# Substitutions in a 63-residue minibinder against a *Silicimonas algicola* acyltransferase

The target was an acyltransferase from *Silicimonas algicola*, a member of a broad class of enzymes that transfer acyl groups; the chain modelled may be a single domain.

Target sequence: MLRSYGAKIGRSVQTYGHFFRGVPHGLELGDGVRIMKGALLSVDNIASSLTIGRDCYINRNTTIDCHVGIHVGERVAIGPNVYIGDFDHGPMAGSGRSMYGRKGEVIIEEDVWIGANATILRGVTIGVGATVGAGSVVTKNVDAGDMVAGNPARRIHDS

The site considered here lies in target loops, around Tyr57 and Asn59, Ala77 to Pro80, Asp111 to Ala116, Gly129 to Ala134, and Gly145 to Asp158. Most of its residues are small or nonpolar. Trp113 is the large aromatic exception, and Asp111 and Asp158 carry negative charge.

Starting binder sequence: MKEEVAIKGMLRIARDFFGDDVSDEEAAKFLARKFTRKSLKELAKAFGFSDEEAEEIVKEVFK

This is the structural model for those sequences.
Amino acid sequence: MLRSYGAKIGRSVQTYGHFFRGVPHGLELGDGVRIMKGALLSVDNIASSLTIGRDCYINRNTTIDCHVGIHVGERVAIGPNVYIGDFDHGPMAGSGRSMYGRKGEVIIEEDVWIGANATILRGVTIGVGATVGAGSVVTKNVDAGDMVAGNPARRIHDS
Amino acid sequence: MKEEVAIKGMLRIARDFFGDDVSDEEAAKFLARKFTRKSLKELAKAFGFSDEEAEEIVKEVFK
Repeated sequence: MLRSYGAKIGRSVQTYGHFFRGVPHGLELGDGVRIMKGALLSVDNIASSLTIGRDCYINRNTTIDCHVGIHVGERVAIGPNVYIGDFDHGPMAGSGRSMYGRKGEVIIEEDVWIGANATILRGVTIGVGATVGAGSVVTKNVDAGDMVAGNPARRIHDS
Repeated sequence: MKEEVAIKGMLRIARDFFGDDVSDEEAAKFLARKFTRKSLKELAKAFGFSDEEAEEIVKEVFK
């Protein structure tokens, strides 16, 4: 169904029920992507782009809320109950929500692992092979190979 | 008995990233590919495992 509405869906993609909301033209799933029960991928408008590389795991009840661009590399593991969003509500005099608030593309590079219950905020790049601990709130870029945790997430180790 | 504890610990760590849908063999392969012995030990200790338990988990993953 999604392919007939313009989504690019790779081979051997596994899904467990309805997982998508929004504009299919902006969705690309690589080969072998697994999307577990309760996960929701959302592409909010026609200019938005959500790409998920081959062999990613998107676990139970995780939400990826794309309003601008969220790009997930290959072999990324995203744990259950994670939130990834590329948009927040910017200040705007006299109004509520605004598409002109702060936006920021989210980039999650290959081989990144994101633990359960983490939150990834707009404008964040998570470098190749990084690890985000469970329950973390990632507000700033994470260097390749780093392990971060906490709210706000901070590098949890060296040496 | 040490092997059983190590396997359970390995799976507890893997569940944060893959949920319950990966096998013991997949969990070990993924952890061994992602982490070094040192970094996995540090992660296990962050999960609350003792130094001895963390070392057993590392041995199980990298055996």

All effects on binding reported below come from a computed interface score and all structures are models; nothing was measured. The starting binder could not be placed on the target with confidence, so its contacts were unknown. Each trial was compared with the running best, which at first was this starting design.

## Helix 3, helix 2 and the connecting loops

Trial 1 tested p.Leu43Phe, in binder helix 3, where the contacts of the old leucine were unknown. For this substitution against the target, the prediction was unfavorable, and the starting design was kept. Phe43 could not be placed reliably either, so the contacts offered no explanation.

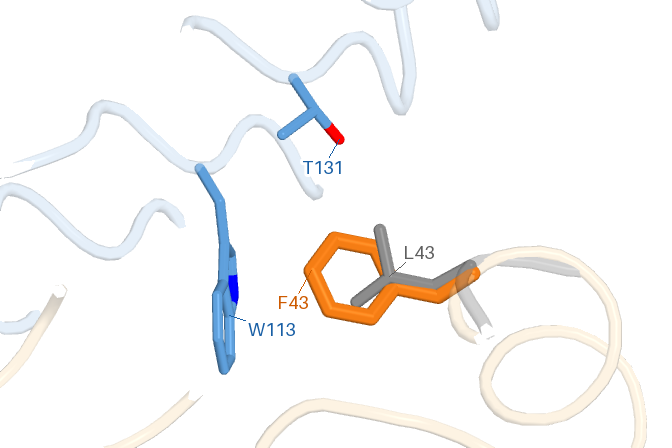
Close-up of p.Leu43Phe near target Trp113 and Thr131, with the old side chain in gray, the new one in orange and target residues in blue; the old binder is laid onto the new pose. Only one of the repeated predictions is pictured each time, with dashes for its possible hydrogen bonds; the description keeps to bonds found in a majority of the models.

Trial 2 tested p.Ser39Gln, one helical turn earlier, again with no dependable contacts for the old residue. When it came to this substitution, predicted binding stayed about where it was, and the running best was unchanged. Both side chains are polar and uncharged, which may be why little changed.

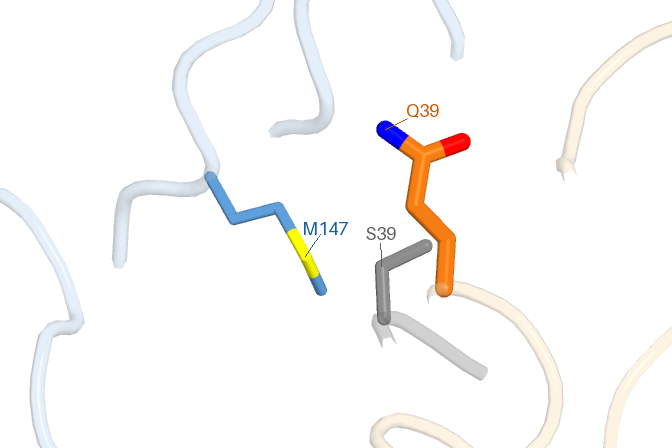
Close-up of p.Ser39Gln near target Met147.

Trial 3 combined p.Phe18Ile in helix 1 + p.Glu26Ile in helix 2, neither old residue having a reliable modelled contact. Following this pair, the binder was predicted to bind the target less tightly, and the pair was dropped. One change removed an aromatic ring and the other a negative charge, but their effects could not be separated.

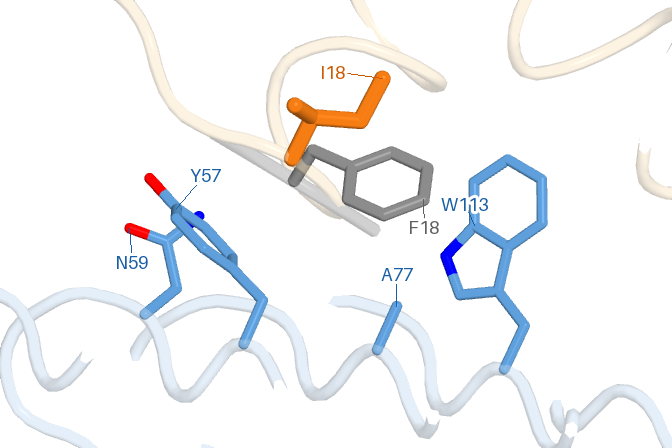
Close-up of p.Phe18Ile near target Tyr57, Asn59, Ala77 and Trp113.

Trial 4 tested p.Phe49Tyr, in the loop after helix 3, where the role of the old phenylalanine was unresolved. The computed verdict for this substitution against the target was unfavorable, and it was not carried forward. It added only a hydroxyl group, and the uncertain model did not show why that should matter.

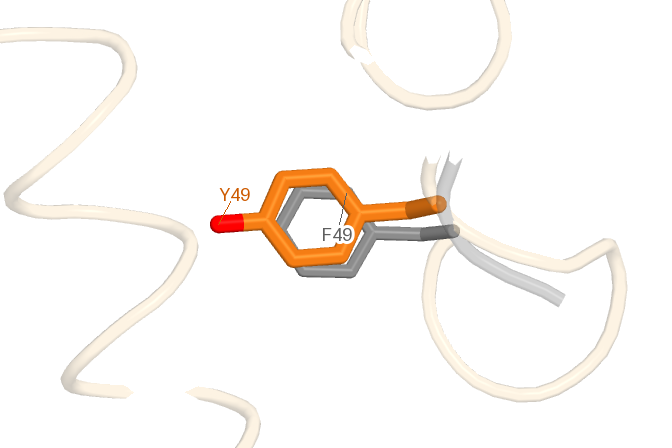
Close-up of p.Phe49Tyr, with no target residue close enough to be drawn.

Trial 5 tested p.Asp21Glu, in the loop after helix 1, also without a trustworthy contact for the old residue. With this substitution, predicted binding got worse, and the running best stood. The charge was preserved and the side chain lengthened, so length may have mattered, though no contact confirmed it.

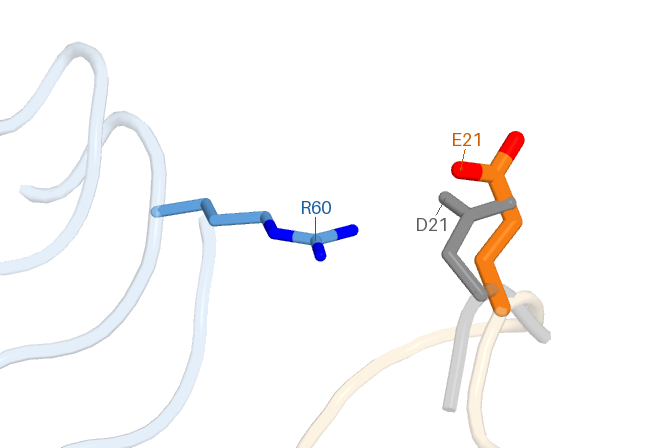
Close-up of p.Asp21Glu near target Arg60, with the old binder laid onto the new pose.

Trial 6 tested p.Glu56Asp in helix 4, whose position relative to the target was equally unsure. Following this substitution, the binder was predicted to bind about as tightly as the running best, which was retained. The negative charge was kept, in line with a small effect.

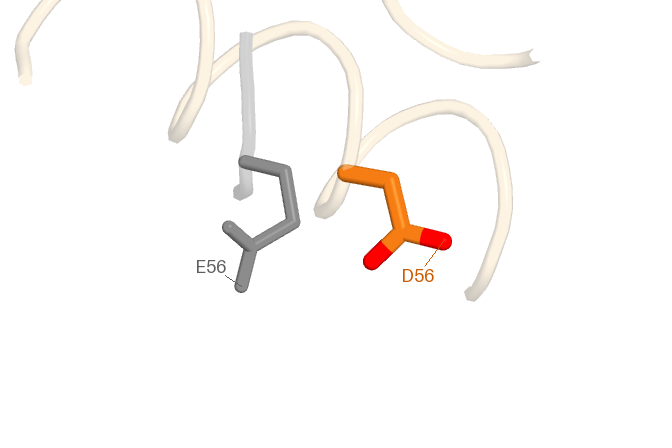
Close-up of p.Glu56Asp, with no target residue close enough to be drawn.

## Position 47 and the loop after helix 1

Trial 7 tested p.Phe47Gln, near the end of helix 3, where the contacts of the old phenylalanine were unknown. For this substitution against the target, the prediction was strongly favorable, and it became the new running best. Gln47 now sat lightly against target Gly133 and Ala134. A flexible, neutral polar side chain probably suited this spot better than a bulky hydrophobic ring.

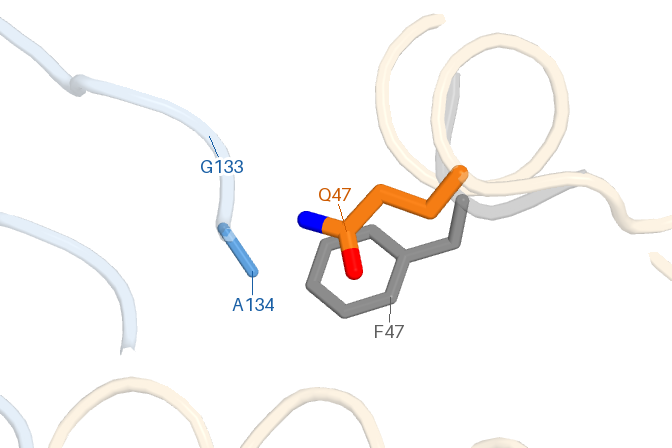
Close-up of p.Phe47Gln near target Gly133 and Ala134, with the old binder laid onto the new pose.

Trial 8 returned to p.Asp21Glu, now in the Gln47 background, where Asp21 made slight contact with target Tyr57. With this substitution, predicted binding got much worse, and Asp21 was kept. Glu21 rested against target Met36 instead. The longer acid evidently settled elsewhere, but that shift alone does not account for so large a loss.

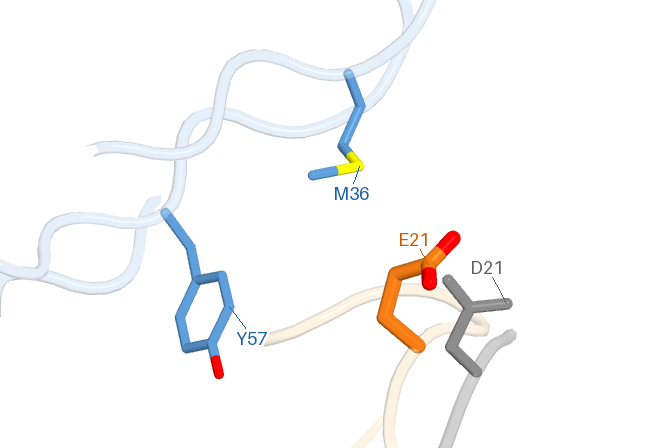
Close-up of p.Asp21Glu near target Met36 and Tyr57.

Trial 9 tested p.Gln47Tyr, replacing the residue that lay lightly against target Gly133 and Ala134. Following this substitution, the binder was predicted to bind less tightly, so Gln47 stayed. Tyr47 held no steady contact with the target, although the backbone of binder Phe17 gained a hydrogen bond to target Asn59. A large aromatic ring was probably a poor match for this spot.

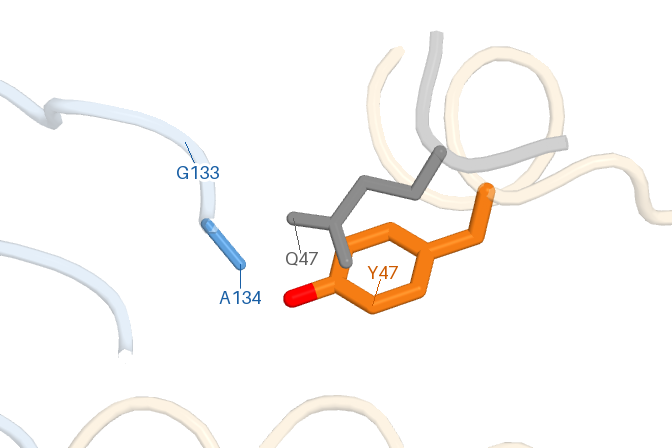
Close-up of p.Gln47Tyr near target Gly133 and Ala134.

## The target-facing side of helix 3, and helix 1

Trial 10 tested p.Ala46Asp in helix 3, where the alanine lightly met target Ala149 and Ile156. The prediction for this substitution against the target was highly unfavorable, and it was discarded. The variant could no longer be placed with confidence. A likely reason is that a charged group was set beside nonpolar neighbors.

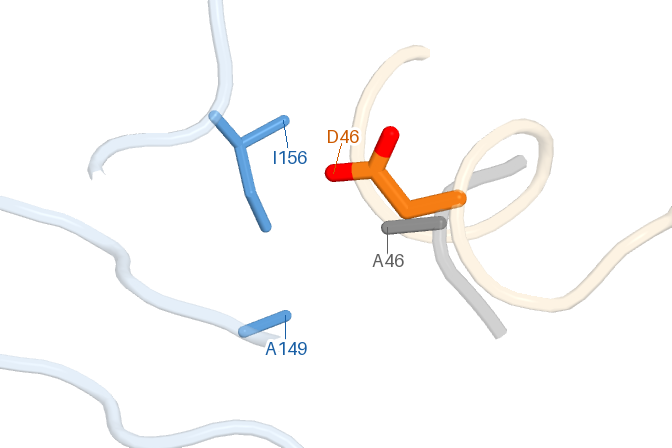
Close-up of p.Ala46Asp near target Ala149 and Ile156, with the variant laid onto the earlier design's pose.

Trial 11 tested p.Ser39Ile, replacing a serine that made slight contact with target Met147. With this substitution, predicted binding got much worse, and Ser39 was retained. The modelled placement became unreliable. A nonpolar side chain might have been expected to suit methionine, so the contacts do not explain this result.

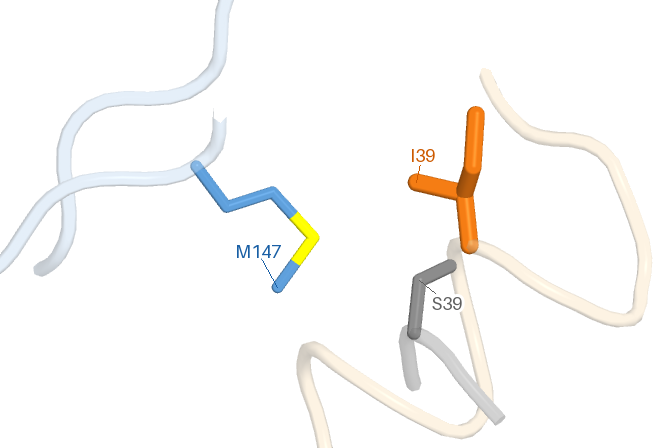
Close-up of p.Ser39Ile near target Met147.

Trial 12 tested p.Gln47Asn, at the position lying lightly against target Gly133 and Ala134. Following this substitution, the binder was predicted to bind far less tightly, and Gln47 was kept. No dependable placement remained. Asparagine has the same amide group on a shorter side chain, so reach was probably important.

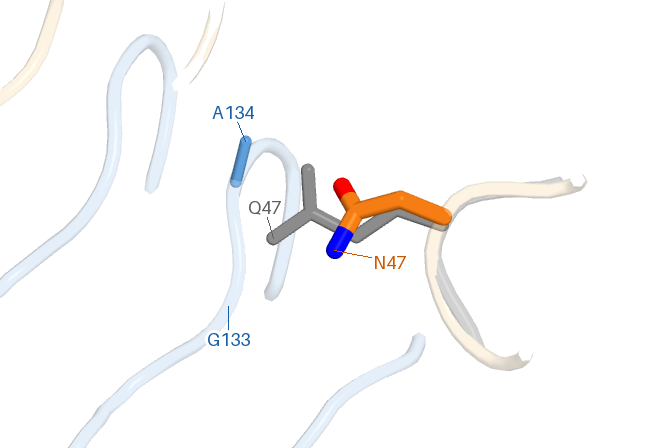
Close-up of p.Gln47Asn near target Gly133 and Ala134, with the variant laid onto the earlier design's pose.

Trial 13 tested p.Asp16Phe in helix 1. Asp16 shared a backbone-to-backbone hydrogen bond with target Ala116 and lay against target Ala134. For this substitution against the target, the prediction was highly unfavorable, and Asp16 remained. The variant had no reliable placement. Phenylalanine was perhaps too bulky for a spot where the binder's backbone came so close to the target.

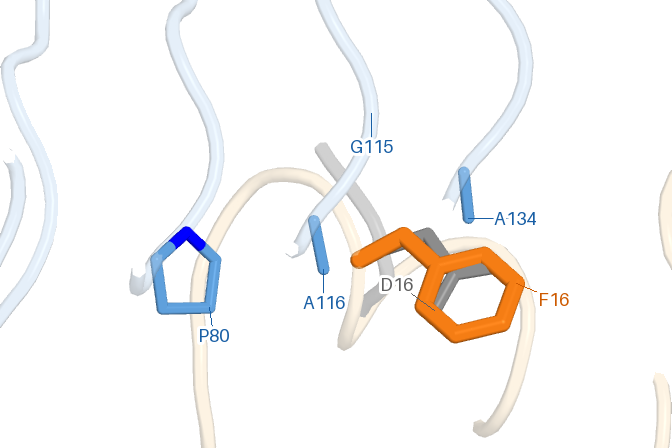
Close-up of p.Asp16Phe near target Pro80, Gly115, Ala116 and Ala134.

## Position 43 and its flanking helices

Trial 14 returned to p.Leu43Phe, now in the Gln47 background, where Leu43 rested against target Met147. With this substitution, predicted binding got better, and Phe43 joined the running best. It reached target Thr131, Gly133, Met147 and Ile156. Ser39 now sat more firmly on Met147, and Gln47 lay against Gly133 while its side chain hydrogen-bonded to the backbone of Ala134; Phe35 lost its contact with Thr131. The larger aromatic surface probably helped, though the same substitution had been unfavorable in the starting design, so its value depended on context.

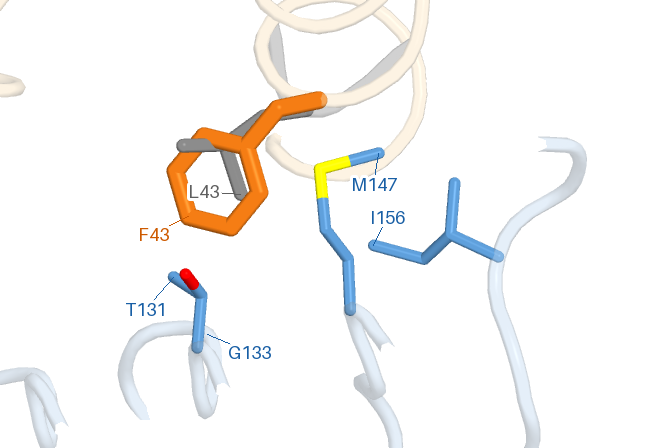
Close-up of p.Leu43Phe near target Thr131, Gly133, Met147 and Ile156.

Trial 15 combined p.Phe30Tyr in helix 2 + p.Lys38Ile in helix 3. Phe30 grazed target Trp113, while Lys38 lay against target Asp158 and formed a salt bridge with it. Following this pair, the binder was predicted to bind far less tightly, and neither change was kept. Confidence in the placement was lost. Removing the positive charge opposite Asp158 may have contributed, but the pair was not separated.

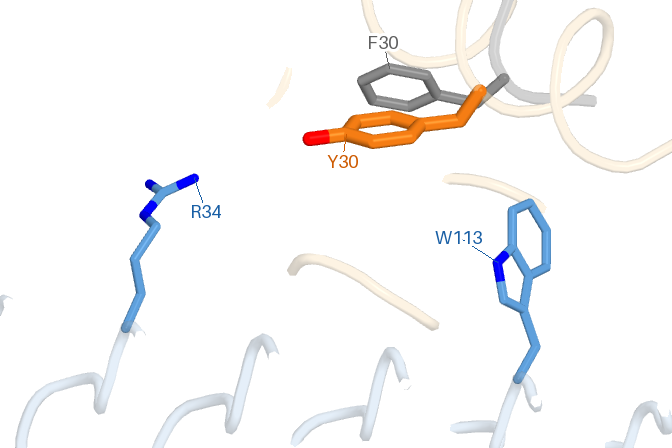
Close-up of p.Phe30Tyr near target Arg34 and Trp113.

Trial 16 tested p.Ser39Phe, replacing the serine held against target Met147. The computed result for this substitution against the target was highly unfavorable, and it was rejected. Phe39 still met Met147 and also touched Asp158, so added contact did not mean better predicted binding. A large nonpolar ring beside a charged aspartate may have been the problem.

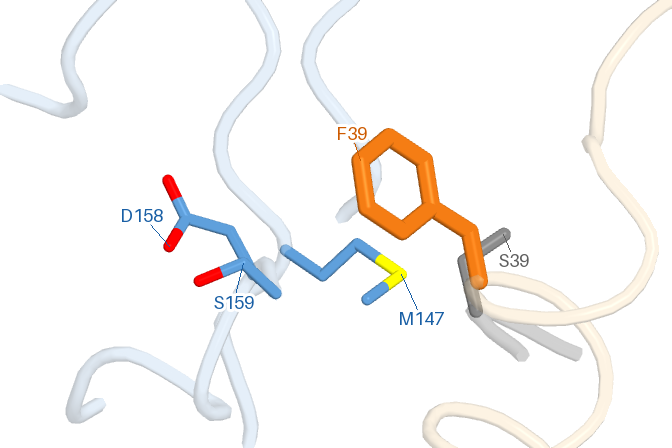
Close-up of p.Ser39Phe near target Met147, Asp158 and Ser159.

## Helices 2 and 3 together

Trial 17 combined p.Phe30Ala + p.Ser39Gln. Phe30 only grazed target Trp113, and Ser39 lay against target Met147. With this pair, predicted binding got better, and both changes entered the running best. Ala30 sat closely on Trp113, Gln39 kept the Met147 contact, and Phe35 regained Thr131. The smaller residue may have allowed a closer fit at Trp113, but neither substitution can be credited alone.

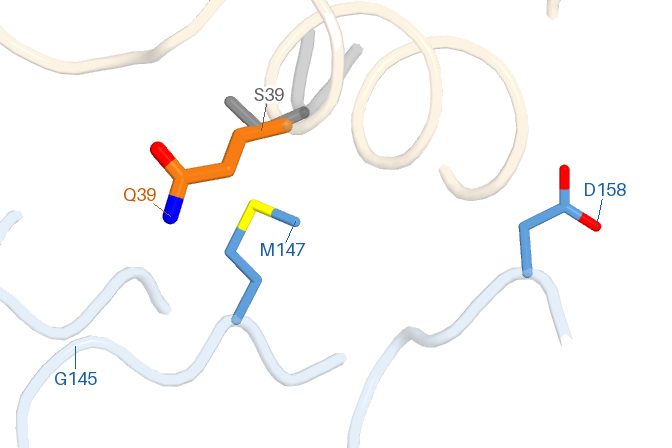
Close-up of p.Ser39Gln near target Gly145, Met147 and Asp158.

Trial 18 combined p.Glu25Asp in helix 2 + p.Gln39Ser in helix 3. Glu25 had no steady target contact, whereas Gln39 lay against target Met147. Following this pair, the binder was predicted to bind far less tightly, and the running best stood. The placement became unreliable. Both side chains were shortened, but the contacts do not show which change mattered.

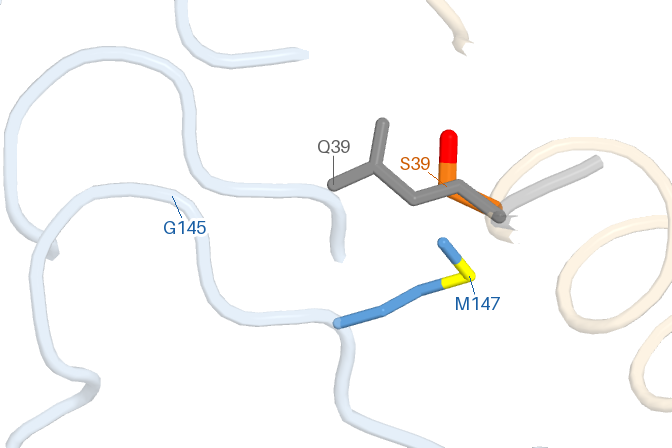
Close-up of p.Gln39Ser near target Gly145 and Met147.

Trial 19 combined p.Gln39Ser + p.Gln47Glu. Gln39 lay against target Met147, and the side chain of Gln47 hydrogen-bonded to the backbone of target Ala134. For this pair against the target, the prediction was highly unfavorable, and both glutamines were kept. Ser39 and Glu47 only skimmed Met147 and Ala134, the hydrogen bond was gone, and Asp16 and Phe35 lost their contacts with Ala134 and Thr131. Adding a negative charge at position 47 may have contributed, but the effects were not separated.

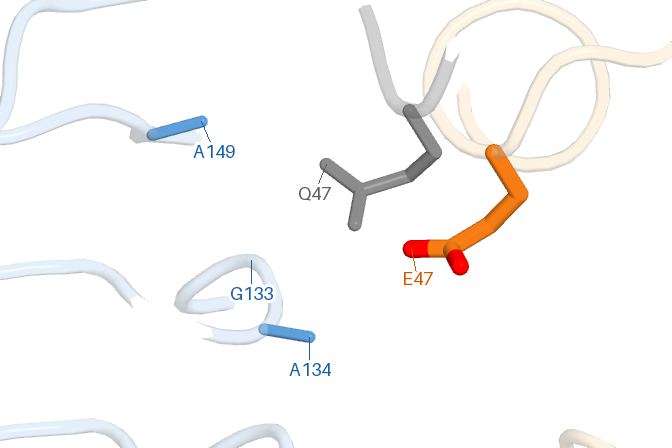
Close-up of p.Gln47Glu near target Gly133, Ala134 and Ala149.

## The final design

The overall best was the product of trial 17, which carried p.Phe30Ala + p.Ser39Gln + p.Leu43Phe + p.Phe47Gln. Its predicted binding was far better than that of the starting design, and its modelled interface was confident.

Final binder sequence: MKEEVAIKGMLRIARDFFGDDVSDEEAAKALARKFTRKQLKEFAKAQGFSDEEAEEIVKEVFK

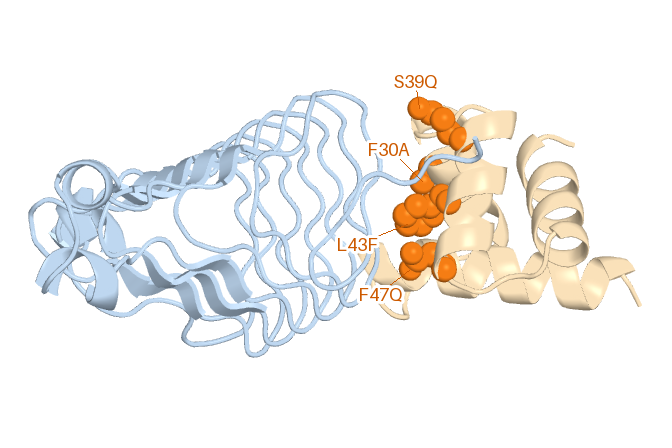
The whole final complex, with the target in pale blue, the binder in pale orange and the side chains that differ from the start shown as orange spheres.

## What this target wants from a binder

The predictions favored a mostly nonpolar surface centered on target Trp113, with a few well-placed polar groups. In the final model, Phe17, Phe18, Ala30, Leu31, Lys34 and Phe35 all met Trp113. The Lys34 side chain also hydrogen-bonded to the backbone of Asp111, Gly129 and Ala130. Most of these positions were never tested alone, so their importance is inferred from contacts.

Position 47 gave the clearest lesson: it favored glutamine, long, neutral and polar. Phenylalanine, tyrosine and asparagine all fared worse, as did glutamate when paired with another change. Position 43 favored phenylalanine over leucine, but only once Gln47 was present. Position 46 favored small, nonpolar alanine over aspartate, and position 16 favored aspartate over phenylalanine.

Position 39 favored a polar, uncharged side chain; isoleucine and phenylalanine were strongly unfavorable. Glutamine may be better than serine there, but it was neutral alone in the starting design and was later tested only in combinations. The benefit of Ala30 is likewise unproven on its own.

The predictions advised against bulky rings at positions 16, 39 and 47, a negative charge at position 46, and glutamate in place of Asp21. They also suggested caution in removing positive charge near target Asp158.